# Editing a minibinder for a YbjQ family protein

The target is a YbjQ family protein from Ferrimicrobium sp., possibly a single domain: MIVSTTCELPGYRIDRVVGPVFGLTVRSRNAFSQAGAGLKAMFGGELKGMTKNLEDSRAQVIERMQERATELGANAVVAFRFDTSEMGGDWTEICAYGTAVVATPVG

The starting binder is a 91-residue minibinder: SSEIERIIRKLSRLMKRVMRILDKYMPKIMKAIEKSDPSDPKFRRKVLKIFKPVKKVVSRAMRRMGFSESNIENLKKQVAEIFEEVLEALQ

This is the structural model for those sequences.
């Protein structure tokens, strides 16, 4: 699935807008320096299914966003944004979002 | 077209508002999850109750911005799927 940070999709014409899509995950804010001592006590170590590094988390949220776009019948996402947010304490929220569209090649 | 571009810009504004809503609620949600016992048979129900207001607030924001009920239902579904994925990762 094609993802663009702009409202345009080079080489394609946007035929219709399908709707908003996003993917989101959470991770320990200080996995390396503060080891999430409270997190370890709660879950016996690292949380299953959550990633330790930013690149894995970025790929995960983008994939979730793309899966939701596909479910809605879209073939592309435009106006893509990637955002991180501190949630206080030990957690960081990581989110990918955009506008799911149907686009066809031009030309 | 300018109509498609206008719709995309409106959705971008919506998603910024949704992120602000999530930023407000997610710390409380994660704190409640940290205090919960995953082996508790009521764990899933308890966490899902904490997520309920998020879906309501997002729905209300979308209606105020004039989004269709179909779009509102689809975004609520995405929010619910995220909560299910977080719960599954914790078990």
């Amino acid at each position: 699935m094609i993802v663009s940070t702009t409202c345009e999709l080079p080489g394609y014409r946007i035929d219709r807008v399908v709707g908003p899509v996003f993917g989101l995950t959470v991770r320990s804010r200080n996995a390396f320096s503060q080891a999430g001592a409270g997190l370890k006590a709660m879950f016996g170590g690292e949380l299953k299914g959550m990633t330790k590094n930013l690149e894995d988390s970025r790929a995960q949220v983008i994939e979730r966003m793309q899966e939701r776009a596909t479910e809605l019948g879209a073939n592309a996402v435009v106006a893509f944004r990637f955002d991180t947010s501190e949630m206080g304490g030990d957690w960081t929220e990581i989110c990918a979002y955009g506008t799911a569209v149907v686009a066809t090649p031009v030309g | 077209s300018s109509e498609i571009e206008r719709i995309i810009r409106k959705l971008s504004r919506l998603m910024k508002r949704v992120m602000r809503i999530l930023d407000k609620y997610m710390p409380k949600i994660m704190k409640a999850i940290e205090k919960s016992d995953p082996s508790d048979p009521k764990f899933r129900r308890k966490v899902l109750k904490i997520f309920k207001p998020v879906k309501k607030v997002v729905s209300r924001a979308m209606r105020r911005m004039g989004f269709s009920e179909s779009n509102i239902e689809n975004l609520k579904k995405q929010v619910a799927e995220i909560f299910e994925e977080v719960l599954e990762a914790l078990q």

The site lies mostly on the target's strands, including Val17, Pro20, Phe22, Trp91, Tyr97 and Thr99, with Arg64, Arg68 and Leu72 contributed by helix. The binder meets it with its first and third helices.

All structures and binding changes here are computed, and none is confirmed by measurement. Each mutant is built on and compared with the incumbent, the best design so far, which changes only where stated.

## Leu11Lys/Glu34Arg

Problem: Is the interaction likely to be reinforced by Leu11Lys/Glu34Arg?

Solution: No, it is likely undermined. In the first helix, Leu11 rests on target Gly19, Pro20 and Thr99, whereas lysine lies against Val17. Arg34 turns a repulsion with target Asp90 into a salt bridge but forfeits the hydrogen bond to Trp91. The binder also shifts, and either edit could be responsible.

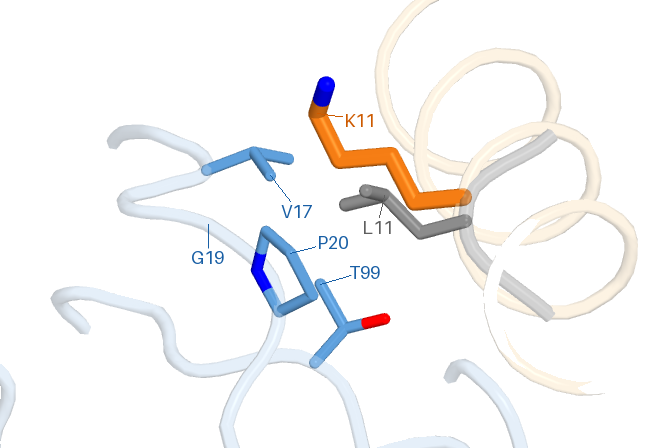
Leu11Lys beside target Val17, Gly19, Pro20 and Thr99, with the old side chain gray, the new one orange and target residues blue. Only one of the repeated predictions is pictured each time, with dashes for its possible hydrogen bonds; the description keeps to bonds found in a majority of the models.

## Asp23Arg

Problem: Is predicted binding lost with Asp23Arg?

Solution: No, it is predicted to be preserved. Asp23, in the first helix, sits near the like charge of target Glu93. Arginine pairs with target Asp83 and touches Ser85. The charges match better, yet bring no clear gain, perhaps because water competes for them.

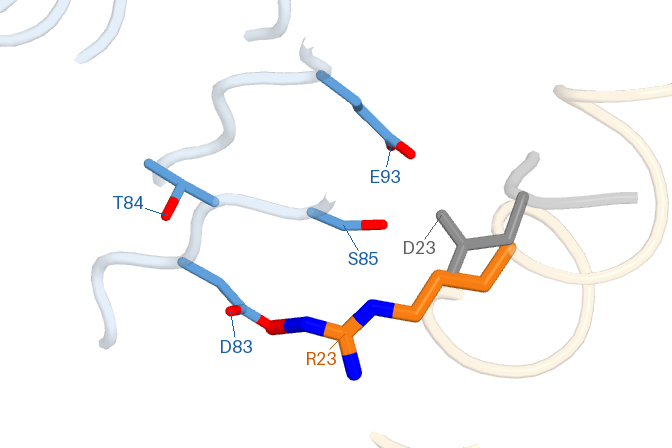
Asp23Arg with target Asp83, Ser85 and Glu93.

## Met30Phe

Problem: Suppose Met30Phe were present. Would this be a poorer binder?

Solution: Yes, a poorer one is predicted. Met30, late in the first helix, nestles against target Val26 and Trp91. Phenylalanine keeps both and adds Met87, while binder Glu85 stops packing against target Arg64. A rigid ring may fit less comfortably than flexible methionine.

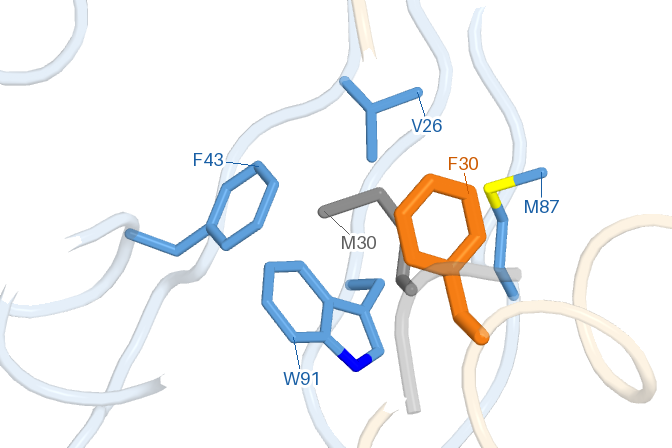
Met30Phe with target Val26, Met87 and Trp91.

## Met30Ile/Leu90Lys

Problem: Does Met30Ile/Leu90Lys make the modelled association less stable?

Solution: Yes, the modelled association becomes less stable. Shorter, branched Ile30 retains target Trp91 but loses Val26. At the end of the third helix, Lys90 only grazes target Trp91, where leucine has no lasting contact. Lost reach at position 30 is a plausible cause, though untested alone.

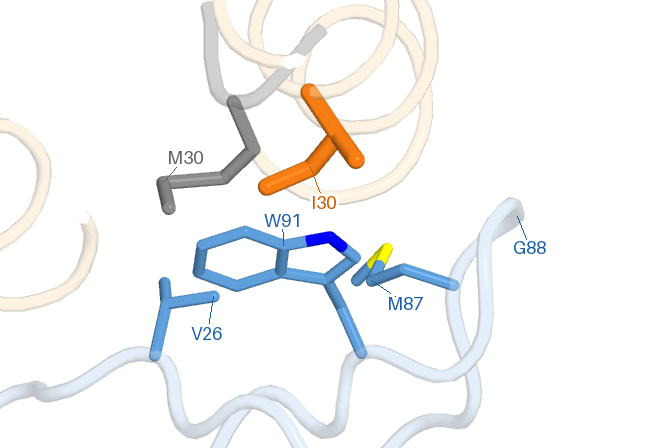
Met30Ile with target Val26, Met87 and Trp91.

## Ser36Lys/Glu81Thr

Problem: Is the interaction likely to be strengthened by Ser36Lys/Glu81Thr?

Solution: No, it is likely left as is. Binder position 36, in a loop, has no lasting target contact either way. In the third helix, Thr81 replaces a salt bridge to target Arg68 with simple packing, suggesting that this charge pair is dispensable.

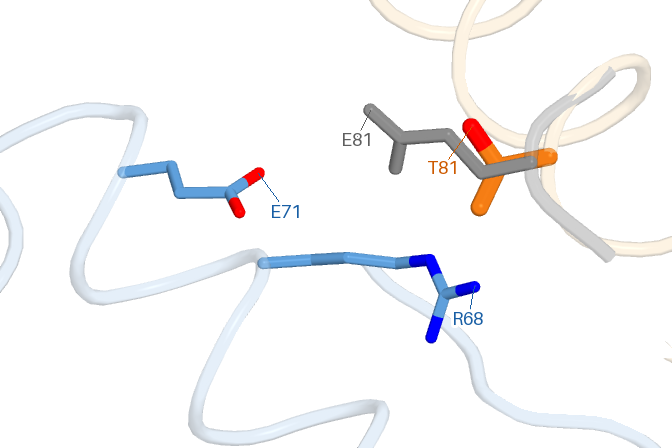
Glu81Thr with target Arg68 and Glu71.

## Ile8Gly/Leu11Phe/Met26Tyr/Val86Phe

Problem: Is binding expected to be lost with Ile8Gly/Leu11Phe/Met26Tyr/Val86Phe?

Solution: Yes, predicted binding declines sharply. Glycine removes the side chain with which Ile8 covers target Cys7, Val17, Val78 and Thr99, and it also tends to destabilize helices. Phe11 leaves the patch around target Pro20, Tyr26 loses target Met87, and binder position 86 remains disengaged. The binder shifts, probably because its first helix loses several footholds at once.

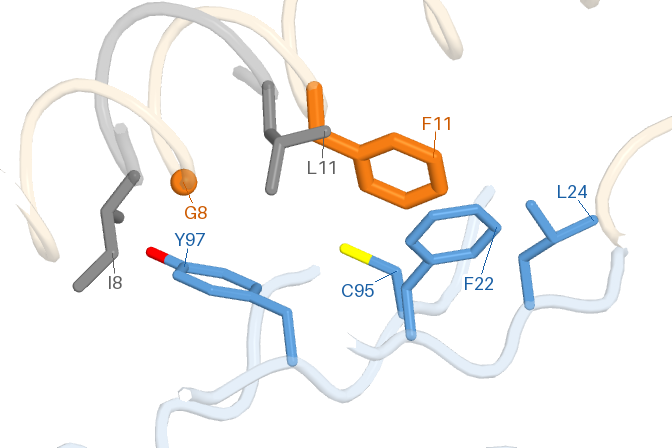
Leu11Phe and Ile8Gly with target Phe22, Leu24, Cys95 and Tyr97, the old binder laid onto the new pose.

## Leu11Ile/Leu22Met/Lys35Pro/Gln78Leu

Problem: Suppose Leu11Ile/Leu22Met/Lys35Pro/Gln78Leu were present. Would the binder be poorer?

Solution: Yes, much poorer by prediction. Gln78, in the third helix, hydrogen-bonds to the backbone of target Pro20 and Phe22, which leucine cannot do. Ile11 loses target Gly19, and Met22 gives up leucine's faint contacts. Pro35 is off the interface but may distort the first helix's end, where binder Glu34 loses its hydrogen bond to target Trp91. The blame cannot be divided.

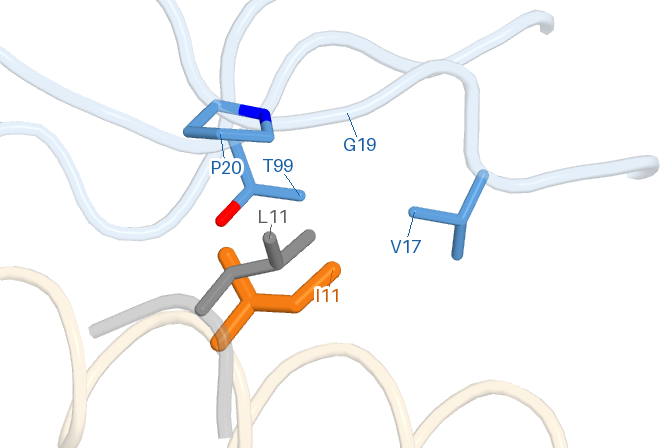
Leu11Ile with target Val17, Gly19, Pro20 and Thr99.

## Ile4Phe/Val86Asn

Problem: Does Ile4Phe/Val86Asn destabilize the modelled association?

Solution: No, computed stability is about the same. Near the binder's N-terminus, Ile4 touches target Ile14, and phenylalanine spreads further over Asp15, Arg16 and Val17. Binder position 86 has no lasting contact before or after. Covering more of this edge appears to earn little.

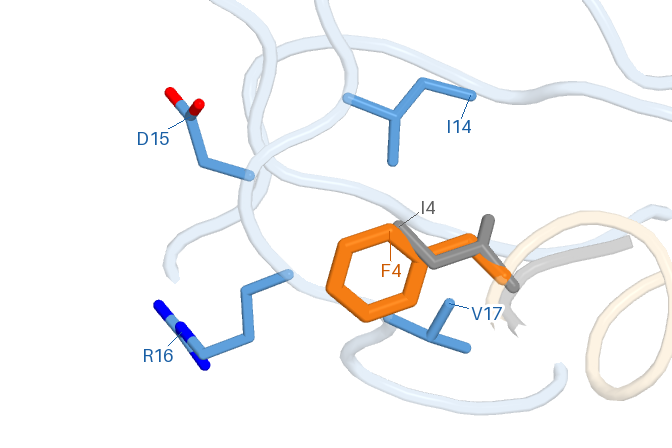
Ile4Phe with target Ile14, Asp15, Arg16 and Val17.

## Asn71His/Gln78Phe

Problem: Is the interaction likely to be reinforced by Asn71His/Gln78Phe?

Solution: No, it is likely weakened. His71, like asparagine, merely brushes the strand around target Val18. Phe78 touches target Phe22 but lacks glutamine's backbone hydrogen bonds, and binder Glu81 loses its salt bridge to target Arg68. As with leucine at position 78, a nonpolar group probably leaves the strand's polar backbone unsatisfied.

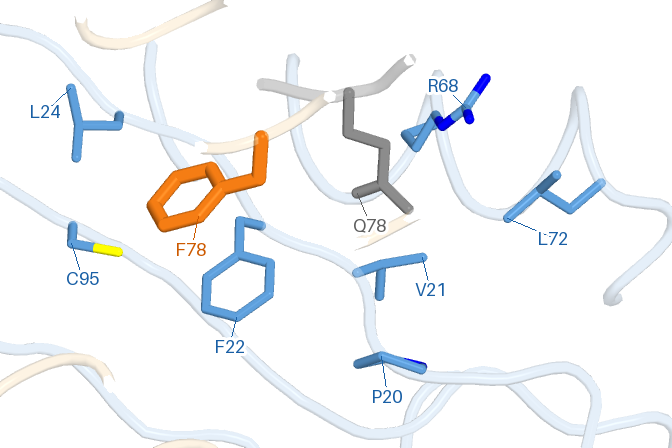
Gln78Phe with target Pro20, Val21, Phe22 and Arg68.

## Met30Trp/Pro38Leu

Problem: Is predicted binding lost with Met30Trp/Pro38Leu?

Solution: Yes, it is predicted to fall steeply. Trp30 keeps methionine's partners, target Val26 and Trp91, and adds Met87. Binder position 38 stays off the interface. The contacts do not explain the drop, though the ring may be too bulky, or the loop may need its proline.

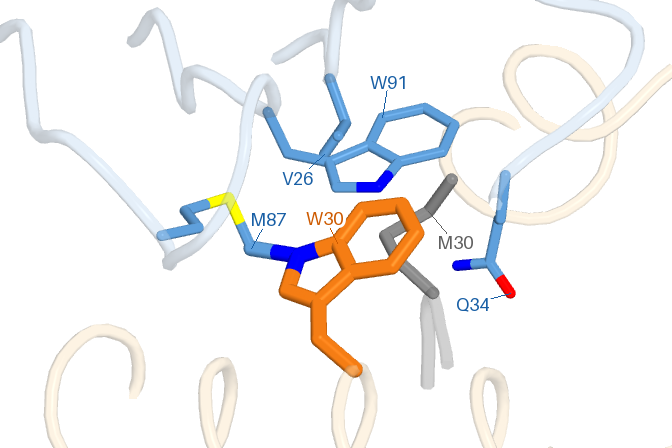
Met30Trp with target Val26, Met87 and Trp91.

## Ile7Glu/Glu85Ile

Problem: Suppose Ile7Glu/Glu85Ile were present. Would this be a poorer binder?

Solution: No, a better one is predicted, and it becomes the incumbent. Glu7 lies against target Val17 just as isoleucine does. In the third helix, Ile85 gives up a salt bridge to target Arg64 but still touches that residue, and also reaches Leu24 and Thr25. The added nonpolar packing may outweigh the charge pair, although neither edit is tested alone.

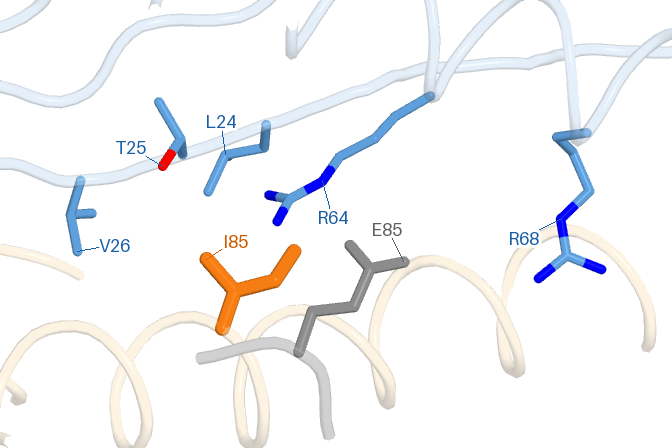
Glu85Ile with target Leu24, Thr25 and Arg64.

## Leu22Tyr/Asn74Phe

Problem: Does Leu22Tyr/Asn74Phe make the modelled association less stable?

Solution: Yes, far less stable in the model. In the incumbent, Asn74 of the third helix touches target Leu72 and hydrogen-bonds to the Pro20 backbone. Phenylalanine keeps only Leu72. Tyr22 skims target Glu93, losing leucine's faint contact with Leu24. Binder Leu75 and Val79 also slip off target Pro20 and Phe22, respectively, suggesting that the added bulk unseats the helix.

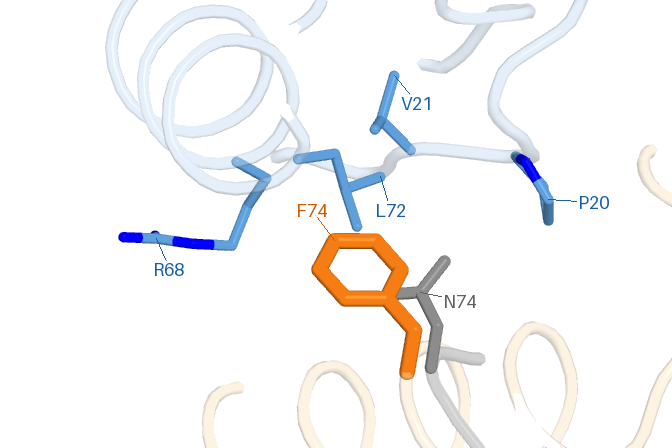
Asn74Phe with target Pro20, Val21, Arg68 and Leu72.

## Leu11Trp/Leu75Ile

Problem: Is the interaction likely to be strengthened by Leu11Trp/Leu75Ile?

Solution: No, it is likely undermined severely. Trp11 meets the same target residues as leucine, Gly19, Pro20 and Thr99, with much more bulk. In the third helix, Ile75 holds target Pro20 but loses Phe22, which binder Val79 also releases. Crowding at position 11 could be prying the binder away, though the branched isoleucine may contribute.

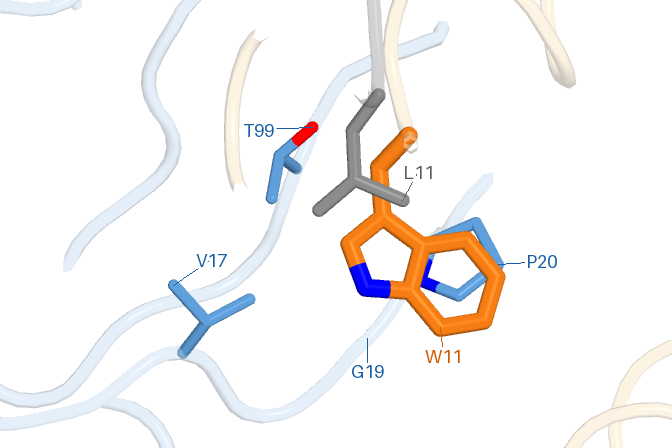
Leu11Trp with target Val17, Gly19, Pro20 and Thr99.

## Glu7Val/Leu75Phe

Problem: Is binding expected to be lost with Glu7Val/Leu75Phe?

Solution: Yes, expected binding declines. Val7 still touches target Val17, and Phe75 still touches target Pro20 and Phe22, while binder Val86 loses target Val26. These contacts explain little. The ring may fit awkwardly, or valine may suit the helix less than glutamate does.

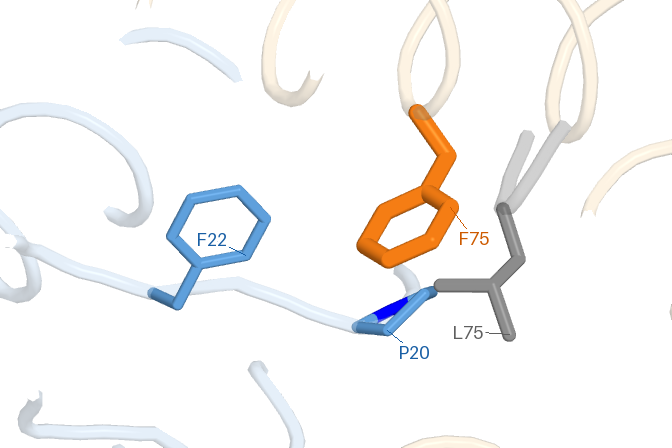
Leu75Phe with target Pro20 and Phe22.

## Asp23Arg/Ser70Gln/Val79Ile/Ile82Ala

Problem: Suppose Asp23Arg/Ser70Gln/Val79Ile/Ile82Ala were present. Would the binder be poorer?

Solution: No, it is predicted to be better, and all four edits pass into the new incumbent. Arg23 removes repulsion with target Asp83 and Glu93, and touches Ser85 in place of hydrogen-bonding to it. Gln70, like serine, makes no lasting contact. Larger Ile79 and smaller Ala82 both stay on target Phe22, though Ala82 loses Leu24, and binder Met19 now reaches Phe22 too. Since Asp23Arg alone makes little difference earlier, repacking around this ring may matter, but no edit is isolated here.

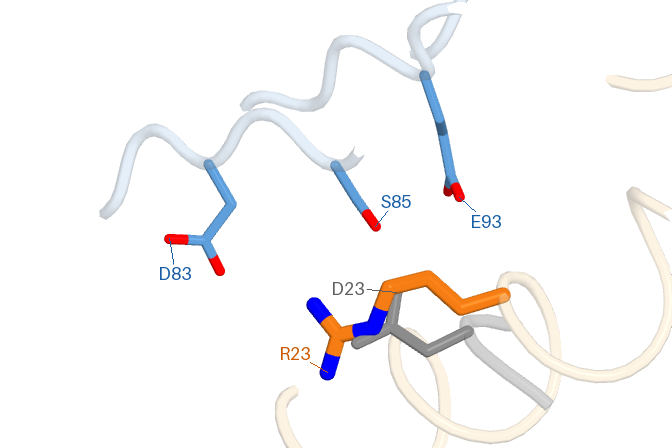
Asp23Arg with target Asp83, Ser85 and Glu93.

## Leu75Met

Problem: Does Leu75Met destabilize the modelled association?

Solution: No, predicted stability is about the same. Methionine preserves leucine's contacts with target Pro20 and Phe22. Elsewhere, binder Arg23 gains a hydrogen bond to target Ser85, and binder Met19 leaves target Phe22. A flexible chain of similar size seems an adequate substitute.

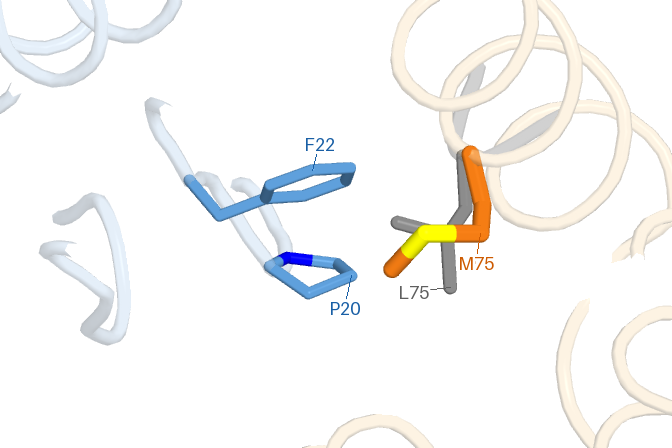
Leu75Met with target Pro20 and Phe22.

## Leu11Ser

Problem: Is the interaction likely to be reinforced by Leu11Ser?

Solution: Yes, it is likely reinforced, and this mutant becomes the incumbent. Serine gives up leucine's contacts with target Gly19 and Pro20 but hydrogen-bonds to Thr99. Binder Leu14 now covers target Pro20, and binder Asn71 bonds to the backbone of target Val18. A small polar residue may let the helices settle closer, consistent with the setbacks of mutants carrying Lys, Phe, Ile or Trp here, although each of those has other edits.

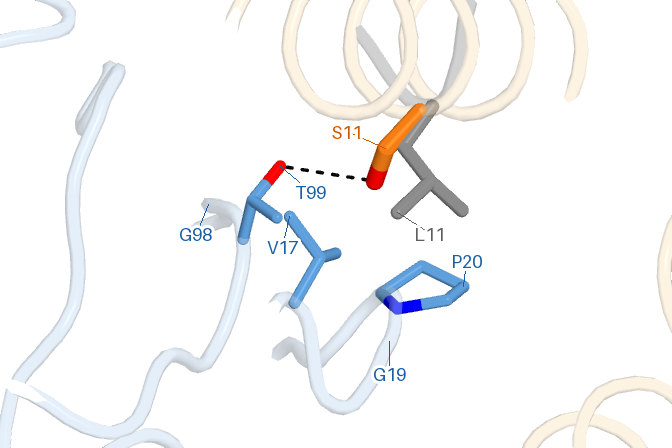
Leu11Ser with target Val17, Gly19, Pro20 and Thr99.

## The resulting design

The overall best carries Ile7Glu/Leu11Ser/Asp23Arg/Ser70Gln/Val79Ile/Ile82Ala/Glu85Ile. It is predicted to bind far better than the start, with a confidently modelled interface.

Its sequence is: SSEIEREIRKSSRLMKRVMRILRKYMPKIMKAIEKSDPSDPKFRRKVLKIFKPVKKVVSRAMRRMGFSEQNIENLKKQIAEAFEIVLEALQ

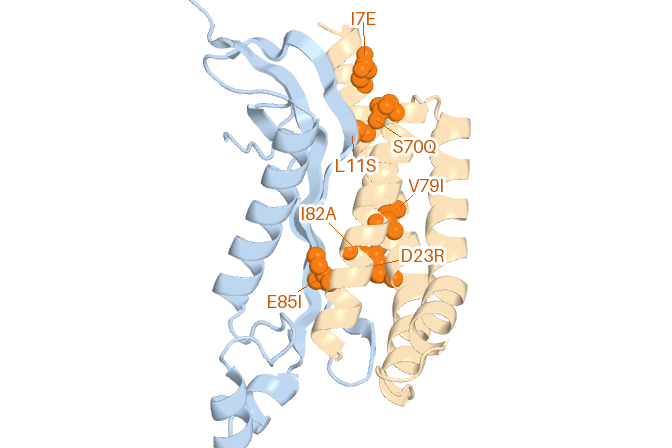
The whole final complex, with the target pale blue, the binder pale orange and the side chains that differ from the start as orange spheres.

## What this target wants

The predictions favor nonpolar side chains of moderate size across the strands. Binder Ile8 covers target Val17, Val78 and Thr99, while binder Met15 and Met19 cover target Tyr97. Binder Leu75 (or methionine), Ile79 and Ala82 gather around target Phe22. Binder Met30, beside target Trp91, fares better than any replacement tried.

They also favor well-placed hydrogen bonds: small Ser11 to target Thr99, Gln78 to the backbone of target Pro20 and Phe22, Asn71 to the backbone of target Val18, and Glu34 to target Trp91. Salt bridges seem less decisive. Binder Arg23 suits target Asp83 but brings no clear gain alone, and those to target Arg64 and Arg68 appear expendable.

The predictions argue against aromatic rings at binder positions 11, 30, 74, 75 and 78, nonpolar replacements for Gln78, and glycine or proline in the first helix, though most of that evidence comes from combined edits. Here, touching more target residues does not by itself improve predicted binding.